# Designing a nanobody against a BrnT family toxin, one swap at a time

A negatively charged glutamate sits in a strand at the heart of this binding site, with a tryptophan two residues along the chain. A binder that lands here has to satisfy a charge and cover greasy, aromatic surface at once. The target is a BrnT family toxin from Alphaproteobacteria, possibly one domain of a longer protein; BrnT toxins are ribonucleases from bacterial toxin-antitoxin systems. The binder is a nanobody, a single antibody domain that makes its contacts through three loops, CDR1, CDR2 and CDR3.

Every structure and binding outcome below is computed, not measured.

Target sequence: MAEWDREKNRSNQAKHGVAFEDFERFNWEFAACFDIQCVDGEEREVWIGPIDDTLHVAVLTMRDDIERLISLRRATSREVELWRREF

Starting nanobody: EVQLVESGGGLVQAGDSLRLSCTASGRTISNAVMAWFRQAPGKEREFVSVIWIIIGRTDYADSVRGRFSISADSAKNTVYLQMNSLKPEDTAVYYCAVRLGFFSASYYRVSAYDHWGQGTQVTVSS

Predicted starting complex, target first:
Amino acid sequence: MAEWDREKNRSNQAKHGVAFEDFERFNWEFAACFDIQCVDGEEREVWIGPIDDTLHVAVLTMRDDIERLISLRRATSREVELWRREF
Amino acid sequence: EVQLVESGGGLVQAGDSLRLSCTASGRTISNAVMAWFRQAPGKEREFVSVIWIIIGRTDYADSVRGRFSISADSAKNTVYLQMNSLKPEDTAVYYCAVRLGFFSASYYRVSAYDHWGQGTQVTVSS
Repeated sequence: MAEWDREKNRSNQAKHGVAFEDFERFNWEFAACFDIQCVDGEEREVWIGPIDDTLHVAVLTMRDDIERLISLRRATSREVELWRREF
Repeated sequence: EVQLVESGGGLVQAGDSLRLSCTASGRTISNAVMAWFRQAPGKEREFVSVIWIIIGRTDYADSVRGRFSISADSAKNTVYLQMNSLKPEDTAVYYCAVRLGFFSASYYRVSAYDHWGQGTQVTVSS
């Protein structure tokens, strides 16, 4: 079960129009990791998968054995294309 | 349900090479994170290597870095572990594991993985 910072949820909603609460419906069965980023020594996994009928991009990290959601947005058309090659 | 079957283990001498295979059935592994672990007699199961199959990113335990190489062939639904310059300390049962989502544990921990193979024995004699 992922956790998140309230300030990050607010800024994510302002920037992307997506609330982190929507991630509770992220469909892991049809999701995959498409990138790994390193930000200030912290590894972050970039996942593409559906929330309801719309593909989203979730950026996740592990802190103290707790999954944390860092960013959530709708996938671009290019990212949808990448996802469709695998699914 | 995904099933994993390891193969390629055996008895070899120090300095030899060996290639392990892990073939999945029941589900394609093309979107998976897959790992190798090993367990020597009297020890806990320990991380060896991991691959994020879609992106090709890999990582290794320090004890095997530079000697072992993980790779995948998605068309054959198979992950490999190439083991070079084998040492007696590499003697263990080698297990293949798969993570099908993002879980609460880091990839070097046993608890990060949903499904496991039965293991294949590697024995390296002096």

Numbering simply runs along each chain as shown, not by an antibody scheme. The glutamate is target Glu45, and its neighbor is target Trp47. In the starting model, binder Arg99 forms a salt bridge with Glu45, and binder Trp52 hydrogen-bonds to it. Binder Ile54 and Ile55 pack on the strand from Ala32 to Ile36, while binder Arg57 packs on Ile36 and pairs with Glu43. Binder Arg109 forms a salt bridge with Asp65.

Each variant below changes one binder residue in the reference, the best design so far. A swap predicted to improve binding joins the reference; any other is dropped.

## Asparagine in place of Ser104

Ser104 lies in CDR3, at the edge of the interface, where it only grazes target Met62 and Asp65. The swap brings in a larger polar side chain.

This swap is worth a look, because it is predicted to improve binding to the target. It becomes part of the reference. Asn104 itself makes just a light contact with Met62, but neighboring Phe103 now packs on target Trp28 and Thr61. Elsewhere, Asn31 loses a hydrogen bond to the backbone of Ala31, and Trp52 loses its packing on Glu45. The gain may come through Phe103 rather than from the new side chain directly.

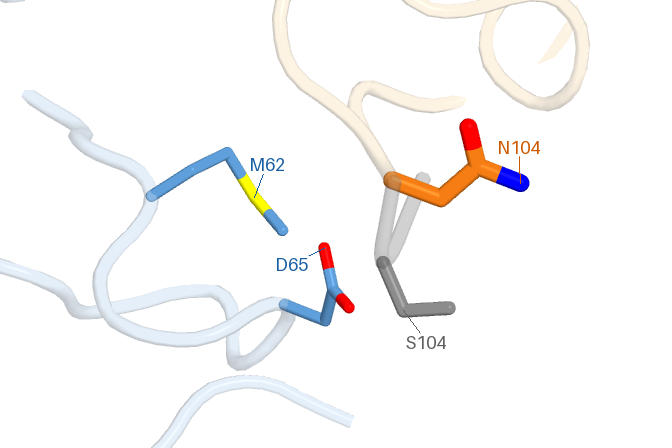
Asparagine in place of Ser104, near target Met62 and Asp65; the old side chain is gray, the new one orange and the target's residues blue. Throughout, dashed lines are the polar contacts of just the one model drawn; the discussion ignores those that don't recur across predictions.

## Tryptophan in place of Arg57

Arg57, in CDR2, packs on target Ile36 in the reference, and in the starting model it also pairs with Glu43. Tryptophan offers a broad aromatic ring and no charge.

Entry note: the tryptophan variant is predicted to bind the target far less tightly than the reference, which stays as it is. The model finds no placement for Trp57 that can be trusted, so its new contacts are unknown. The ring is probably too bulky for this spot.

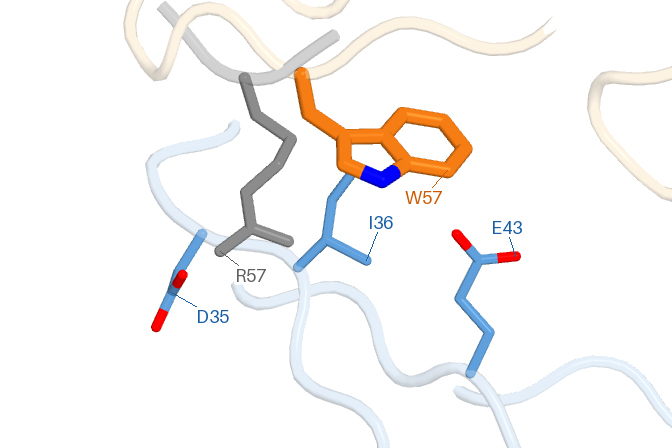
Tryptophan in place of Arg57, with target Asp35, Ile36 and Glu43.

## Leucine in place of Ser30

Ser30 is a small polar residue in CDR1 that lightly touches target Glu86. Leucine is larger and nonpolar.

Binding to the target under this swap is predicted to be impaired, so Ser30 stays. Leu30 touches Glu86 as lightly as serine does. Asn31 gains hydrogen bonds to the backbone of Glu29 and Ala31, but Phe103 loses its packing on Trp28, Trp47 and Leu60. That lost aromatic packing is a plausible reason for the decline.

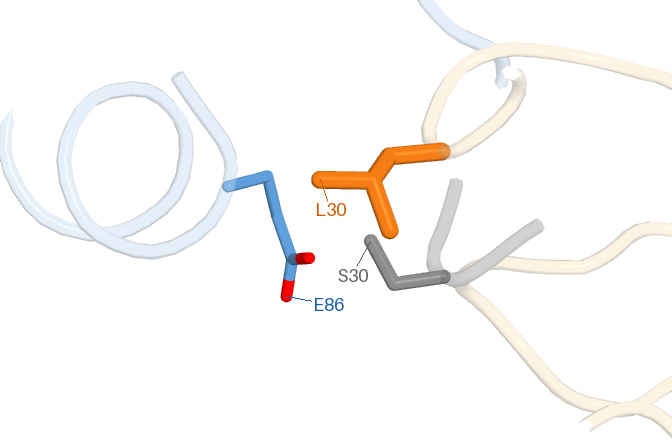
Leucine in place of Ser30, beside target Glu86.

## Alanine in place of Ser30

The same CDR1 position now gets a side chain about as small as serine's, but without the hydroxyl. The residue being replaced is again the serine that brushes Glu86.

Alanine in place of Ser30: a worse binder, according to the prediction, and the reference is unchanged. Ala30 keeps the light touch on Glu86, and no other contact change stands out. Since leucine and alanine both remove polarity here, a polar residue may simply suit the neighborhood of a charged glutamate better.

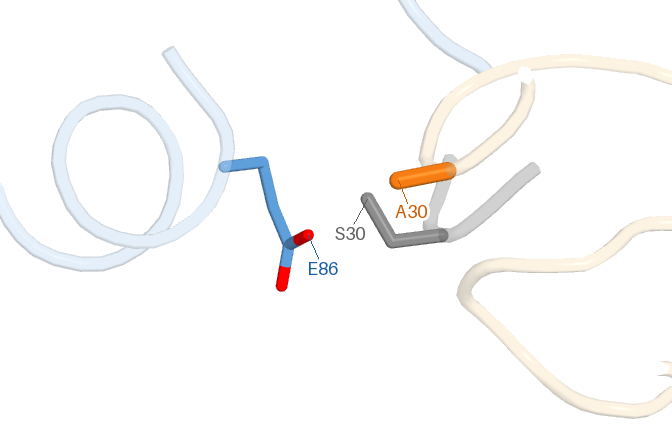
Alanine in place of Ser30, beside target Glu86.

## Histidine in place of Asp59

Asp59, in CDR2, sits close to target Glu43, and both carry negative charge. Histidine removes the binder's half of that repulsion.

Against the reference, this swap is predicted to leave the binder much poorer, and Asp59 is kept. The model gives no dependable position for His59. Relieving a like-charge clash would be expected to help, so the contacts do not explain this result.

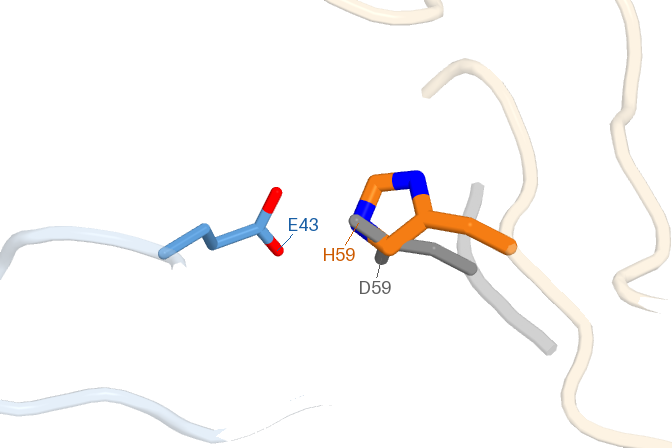
Histidine in place of Asp59, near target Glu43.

## Asparagine in place of Arg57

Back in CDR2, Arg57 packs on target Ile36. Asparagine is shorter and polar, and it gives up the positive charge.

This swap is worth a look, because it is predicted to leave binding to the target about where it was. With no gain, the reference keeps arginine. Asn57 still packs on Ile36, which may be why so little is lost. Compared with the tryptophan variant, this suggests that the position tolerates losing its charge better than it tolerates a large ring.

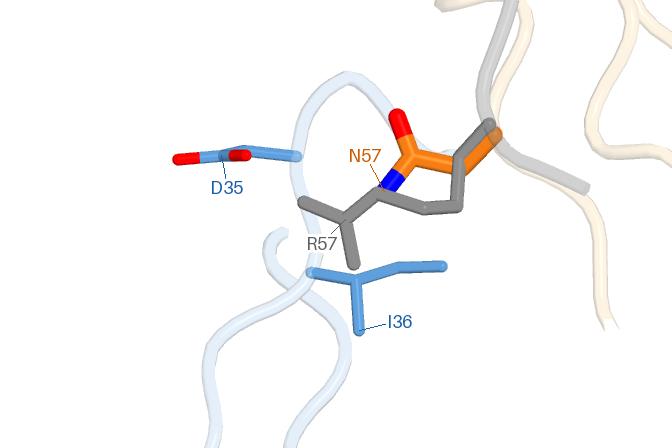
Asparagine in place of Arg57, with target Asp35 and Ile36.

## Methionine in place of Ile54

Ile54, in CDR2, packs on target Phe34 and Glu86. Methionine is also nonpolar, but longer and unbranched.

Entry note: the methionine variant is predicted to bind the target far less tightly than the reference, so Ile54 remains. Yet Met54 keeps both contacts and adds Ala32, Asn31 regains its hydrogen bond to the backbone of Ala31, and Trp52 packs on Glu45 again. The contacts do not account for the drop; they are a reminder that more contacts need not mean better predicted binding.

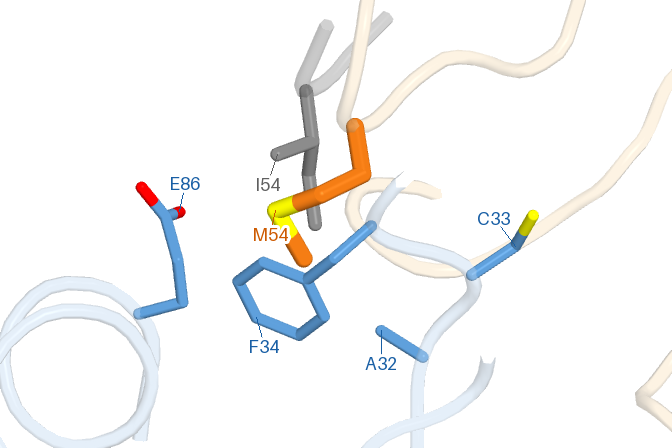
Methionine in place of Ile54, among target Ala32, Cys33, Phe34 and Glu86.

## Tryptophan in place of Ile55

Next door in CDR2, Ile55 packs on target Phe34, Asp35 and Ile36. Tryptophan keeps the nonpolar character but is much larger.

Binding to the target under this swap is predicted to be severely impaired, and the reference holds on to isoleucine. Trp55 has no reliable modelled position. Its size is the likely problem, since isoleucine already sits against the strand.

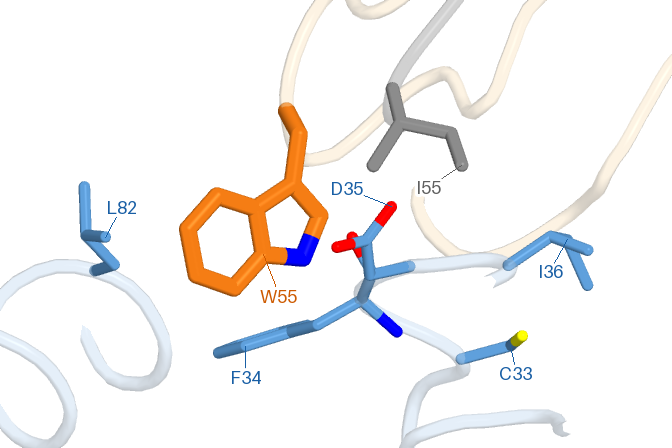
Tryptophan in place of Ile55, with target Cys33, Phe34, Asp35, Ile36 and Leu82.

## Tyrosine in place of Asn104

This swap revisits the CDR3 position where the reference now carries asparagine, which lightly touches target Met62. Tyrosine adds an aromatic ring.

Tyrosine in place of Asn104: a worse binder, by the model's estimate, and asparagine stays. Tyr104 touches both Met62 and Asp65, but only lightly. The larger side chain seems to bring bulk without real packing in return.

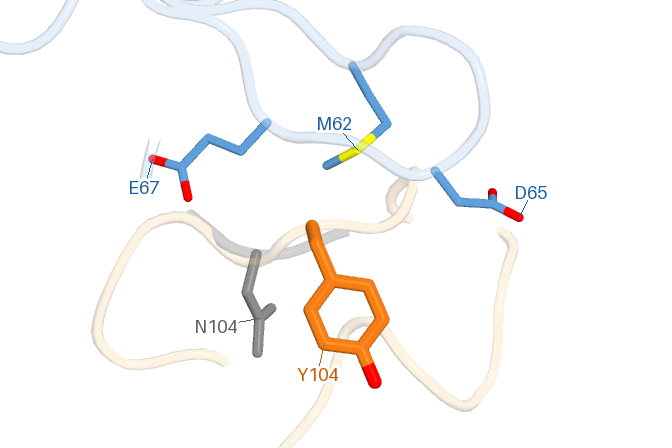
Tyrosine in place of Asn104, near target Met62, Asp65 and Glu67.

## Glutamine in place of Ile54

Ile54 packs on target Phe34 and Glu86. Glutamine is similar in length to methionine, but polar.

Against the reference, this swap is predicted to leave the binder far poorer, and isoleucine is retained. No trustworthy placement emerges for Gln54. A polar side chain is probably a poor match for the nonpolar face of Phe34.

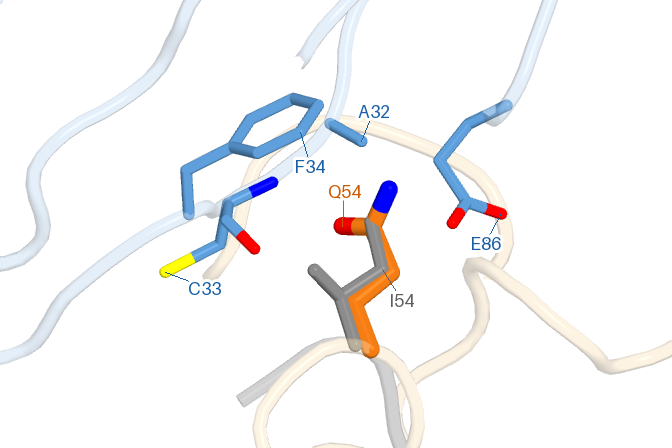
Glutamine in place of Ile54, laid onto the earlier design's pose, with target Ala32, Cys33, Phe34 and Glu86.

## Arginine in place of Asn31

Asn31, in CDR1, lightly touches target Ala32, Glu86 and Phe87. Arginine is long and positively charged, with the negative Glu86 close by.

This swap is worth a look, because it is predicted to impair binding to the target heavily. The reference does not take it up. The model cannot place Arg31 with confidence, so no salt bridge with Glu86 can be claimed. The side chain may be too large for the space here.

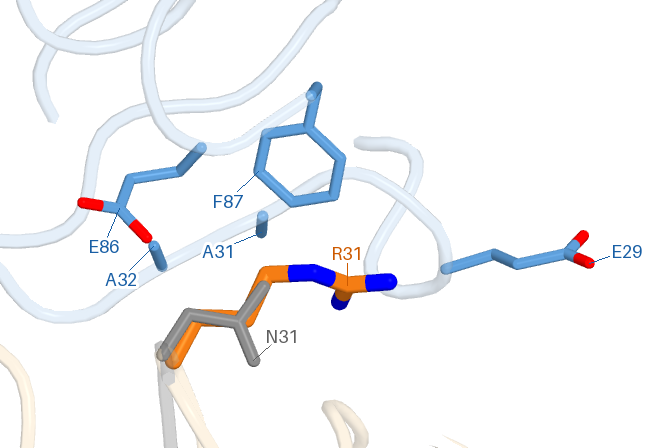
Arginine in place of Asn31, near target Glu29, Ala31, Ala32, Glu86 and Phe87.

## Tryptophan in place of Arg99

Arg99, in CDR3, forms the salt bridge with target Glu45. Tryptophan replaces its positive charge with a neutral aromatic ring.

Entry note: the Trp99 variant is predicted to bind the target far less tightly than the reference, and arginine stays in place. Where the new ring goes is uncertain in the model. The likely cost is the lost charge pairing, which tryptophan cannot supply.

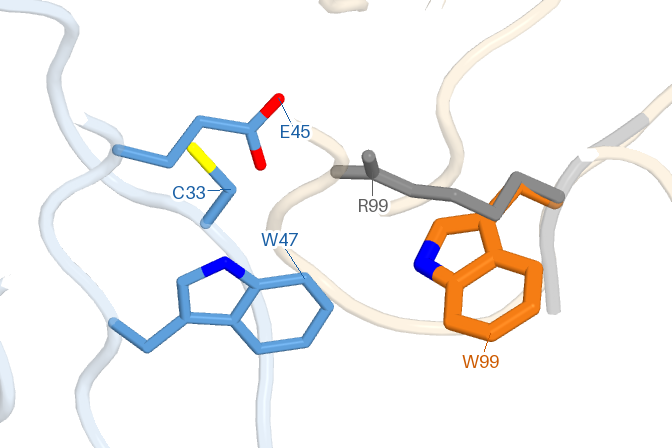
Tryptophan in place of Arg99, laid onto the earlier design's pose, with target Cys33, Glu45 and Trp47.

## Isoleucine in place of Phe103

Phe103, in CDR3, is the most connected binder residue in this comparison: it packs on target Trp28, Glu45, Trp47, Leu60, Thr61 and Met62. Isoleucine is nonpolar too, but smaller and not aromatic.

Binding to the target under this swap is predicted to be badly impaired, so phenylalanine is kept. Ile103 has no dependable pose. It probably cannot cover as much of this surface as an aromatic ring does.

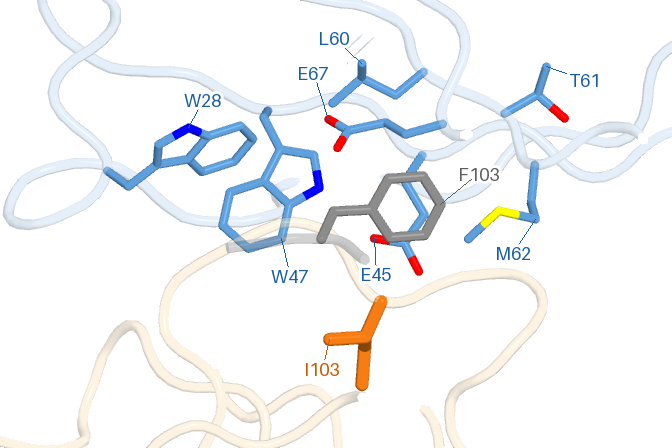
Isoleucine in place of Phe103, among target Trp28, Glu45, Trp47, Leu60, Thr61, Met62 and Glu67.

## Threonine in place of Asn31

Asn31 returns, with its light contacts to target Ala32, Glu86 and Phe87. Threonine is compact and uncharged, and pairs a hydroxyl with a methyl group.

Threonine in place of Asn31: a better binder, as predicted, and it enters the reference. Thr31 now packs properly on Glu86 and Phe87. Its methyl group likely suits Phe87, and its small size avoids the bulk that arginine brings.

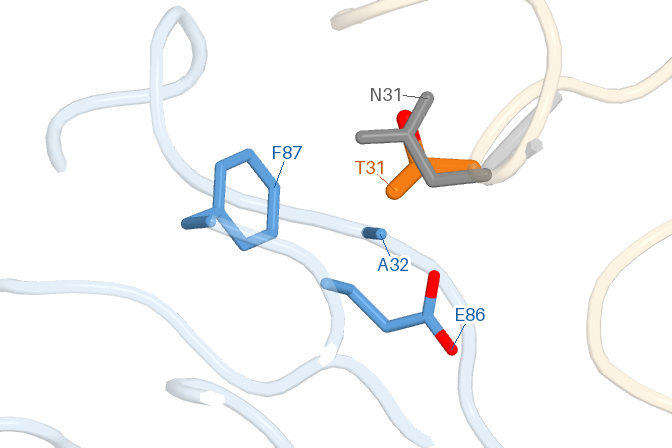
Threonine in place of Asn31, with target Ala32, Glu86 and Phe87.

## Asparagine in place of Ile55

Ile55 packs on target Phe34, Asp35 and Ile36. Asparagine is somewhat smaller, and polar.

Against the reference, this swap is predicted to leave the binder much poorer, and isoleucine remains. Asn55 gets no confident placement. Its polarity is a likely handicap beside Phe34 and Ile36.

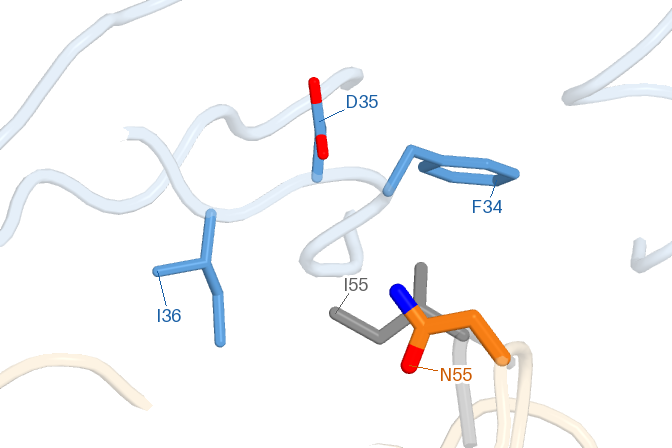
Asparagine in place of Ile55, laid onto the earlier design's pose, with target Phe34, Asp35 and Ile36.

## Serine in place of Phe102

Phe102, in CDR3, packs on target Trp28 in the reference. Serine is small and polar, and gives up the ring.

This swap is worth a look, because it is predicted to improve binding to the target by a large margin. It joins the reference. Ser102 makes only slight contact with Trp28 and Trp47, so its own contacts do not explain the gain. One possibility is that a bulky ring is simply not needed beside Phe103.

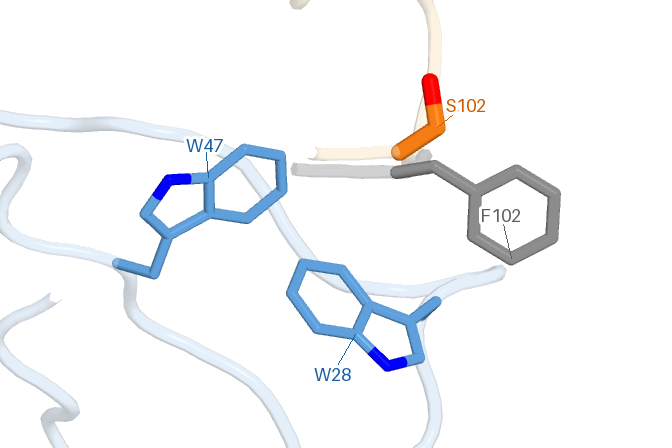
Serine in place of Phe102, near target Trp28 and Trp47.

## The best design

The best design carries three swaps: threonine at 31, serine at 102 and asparagine at 104. It is predicted to bind far more tightly than the starting nanobody.

Final nanobody: EVQLVESGGGLVQAGDSLRLSCTASGRTISTAVMAWFRQAPGKEREFVSVIWIIIGRTDYADSVRGRFSISADSAKNTVYLQMNSLKPEDTAVYYCAVRLGSFNASYYRVSAYDHWGQGTQVTVSS

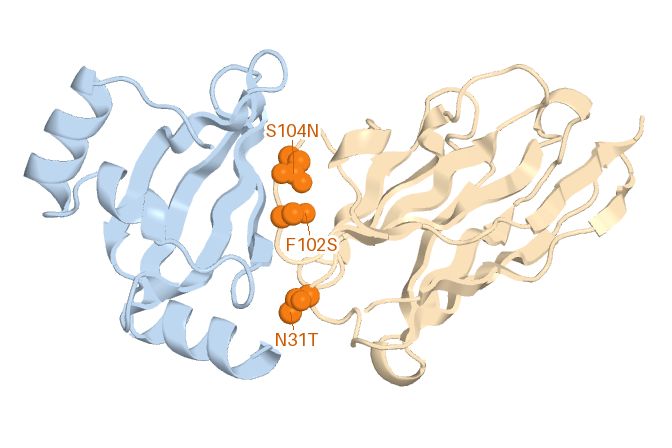
The whole final complex, with the target pale blue, the binder pale orange and the side chains that differ from the start as orange spheres.

## What this target wants from a binder

The predictions favor an aromatic anchor at position 103. In the final model, Phe103 packs on target Trp28, Glu45, Trp47, Leu60, Thr61, Met62 and Glu67, and the isoleucine variant fares far worse. Beside it, small and polar serine is preferred over phenylalanine at 102, for reasons the contacts leave open.

Position 99 favors a positive charge facing Glu45, though tryptophan is the only alternative tried. Arg109 also pairs with Asp65, and Trp52 hydrogen-bonds to Glu45; neither is tested, so keeping them is a sensible default rather than a lesson.

Along the strand, positions 54 and 55 favor isoleucine. Polar replacements do badly at both, and so do methionine at 54 and tryptophan at 55, so being nonpolar is not enough. Position 57 accepts arginine or asparagine about equally, but not tryptophan.

At the edges, modest side chains do best: threonine at 31 rather than arginine, serine at 30 rather than alanine or leucine, and asparagine at 104 rather than serine or tyrosine. Asp59 is best left alone, even though its charge seems ill-matched to Glu43. What to avoid, then, is bulk at the edges, polarity against the strand, and the assumption that an extra contact always helps.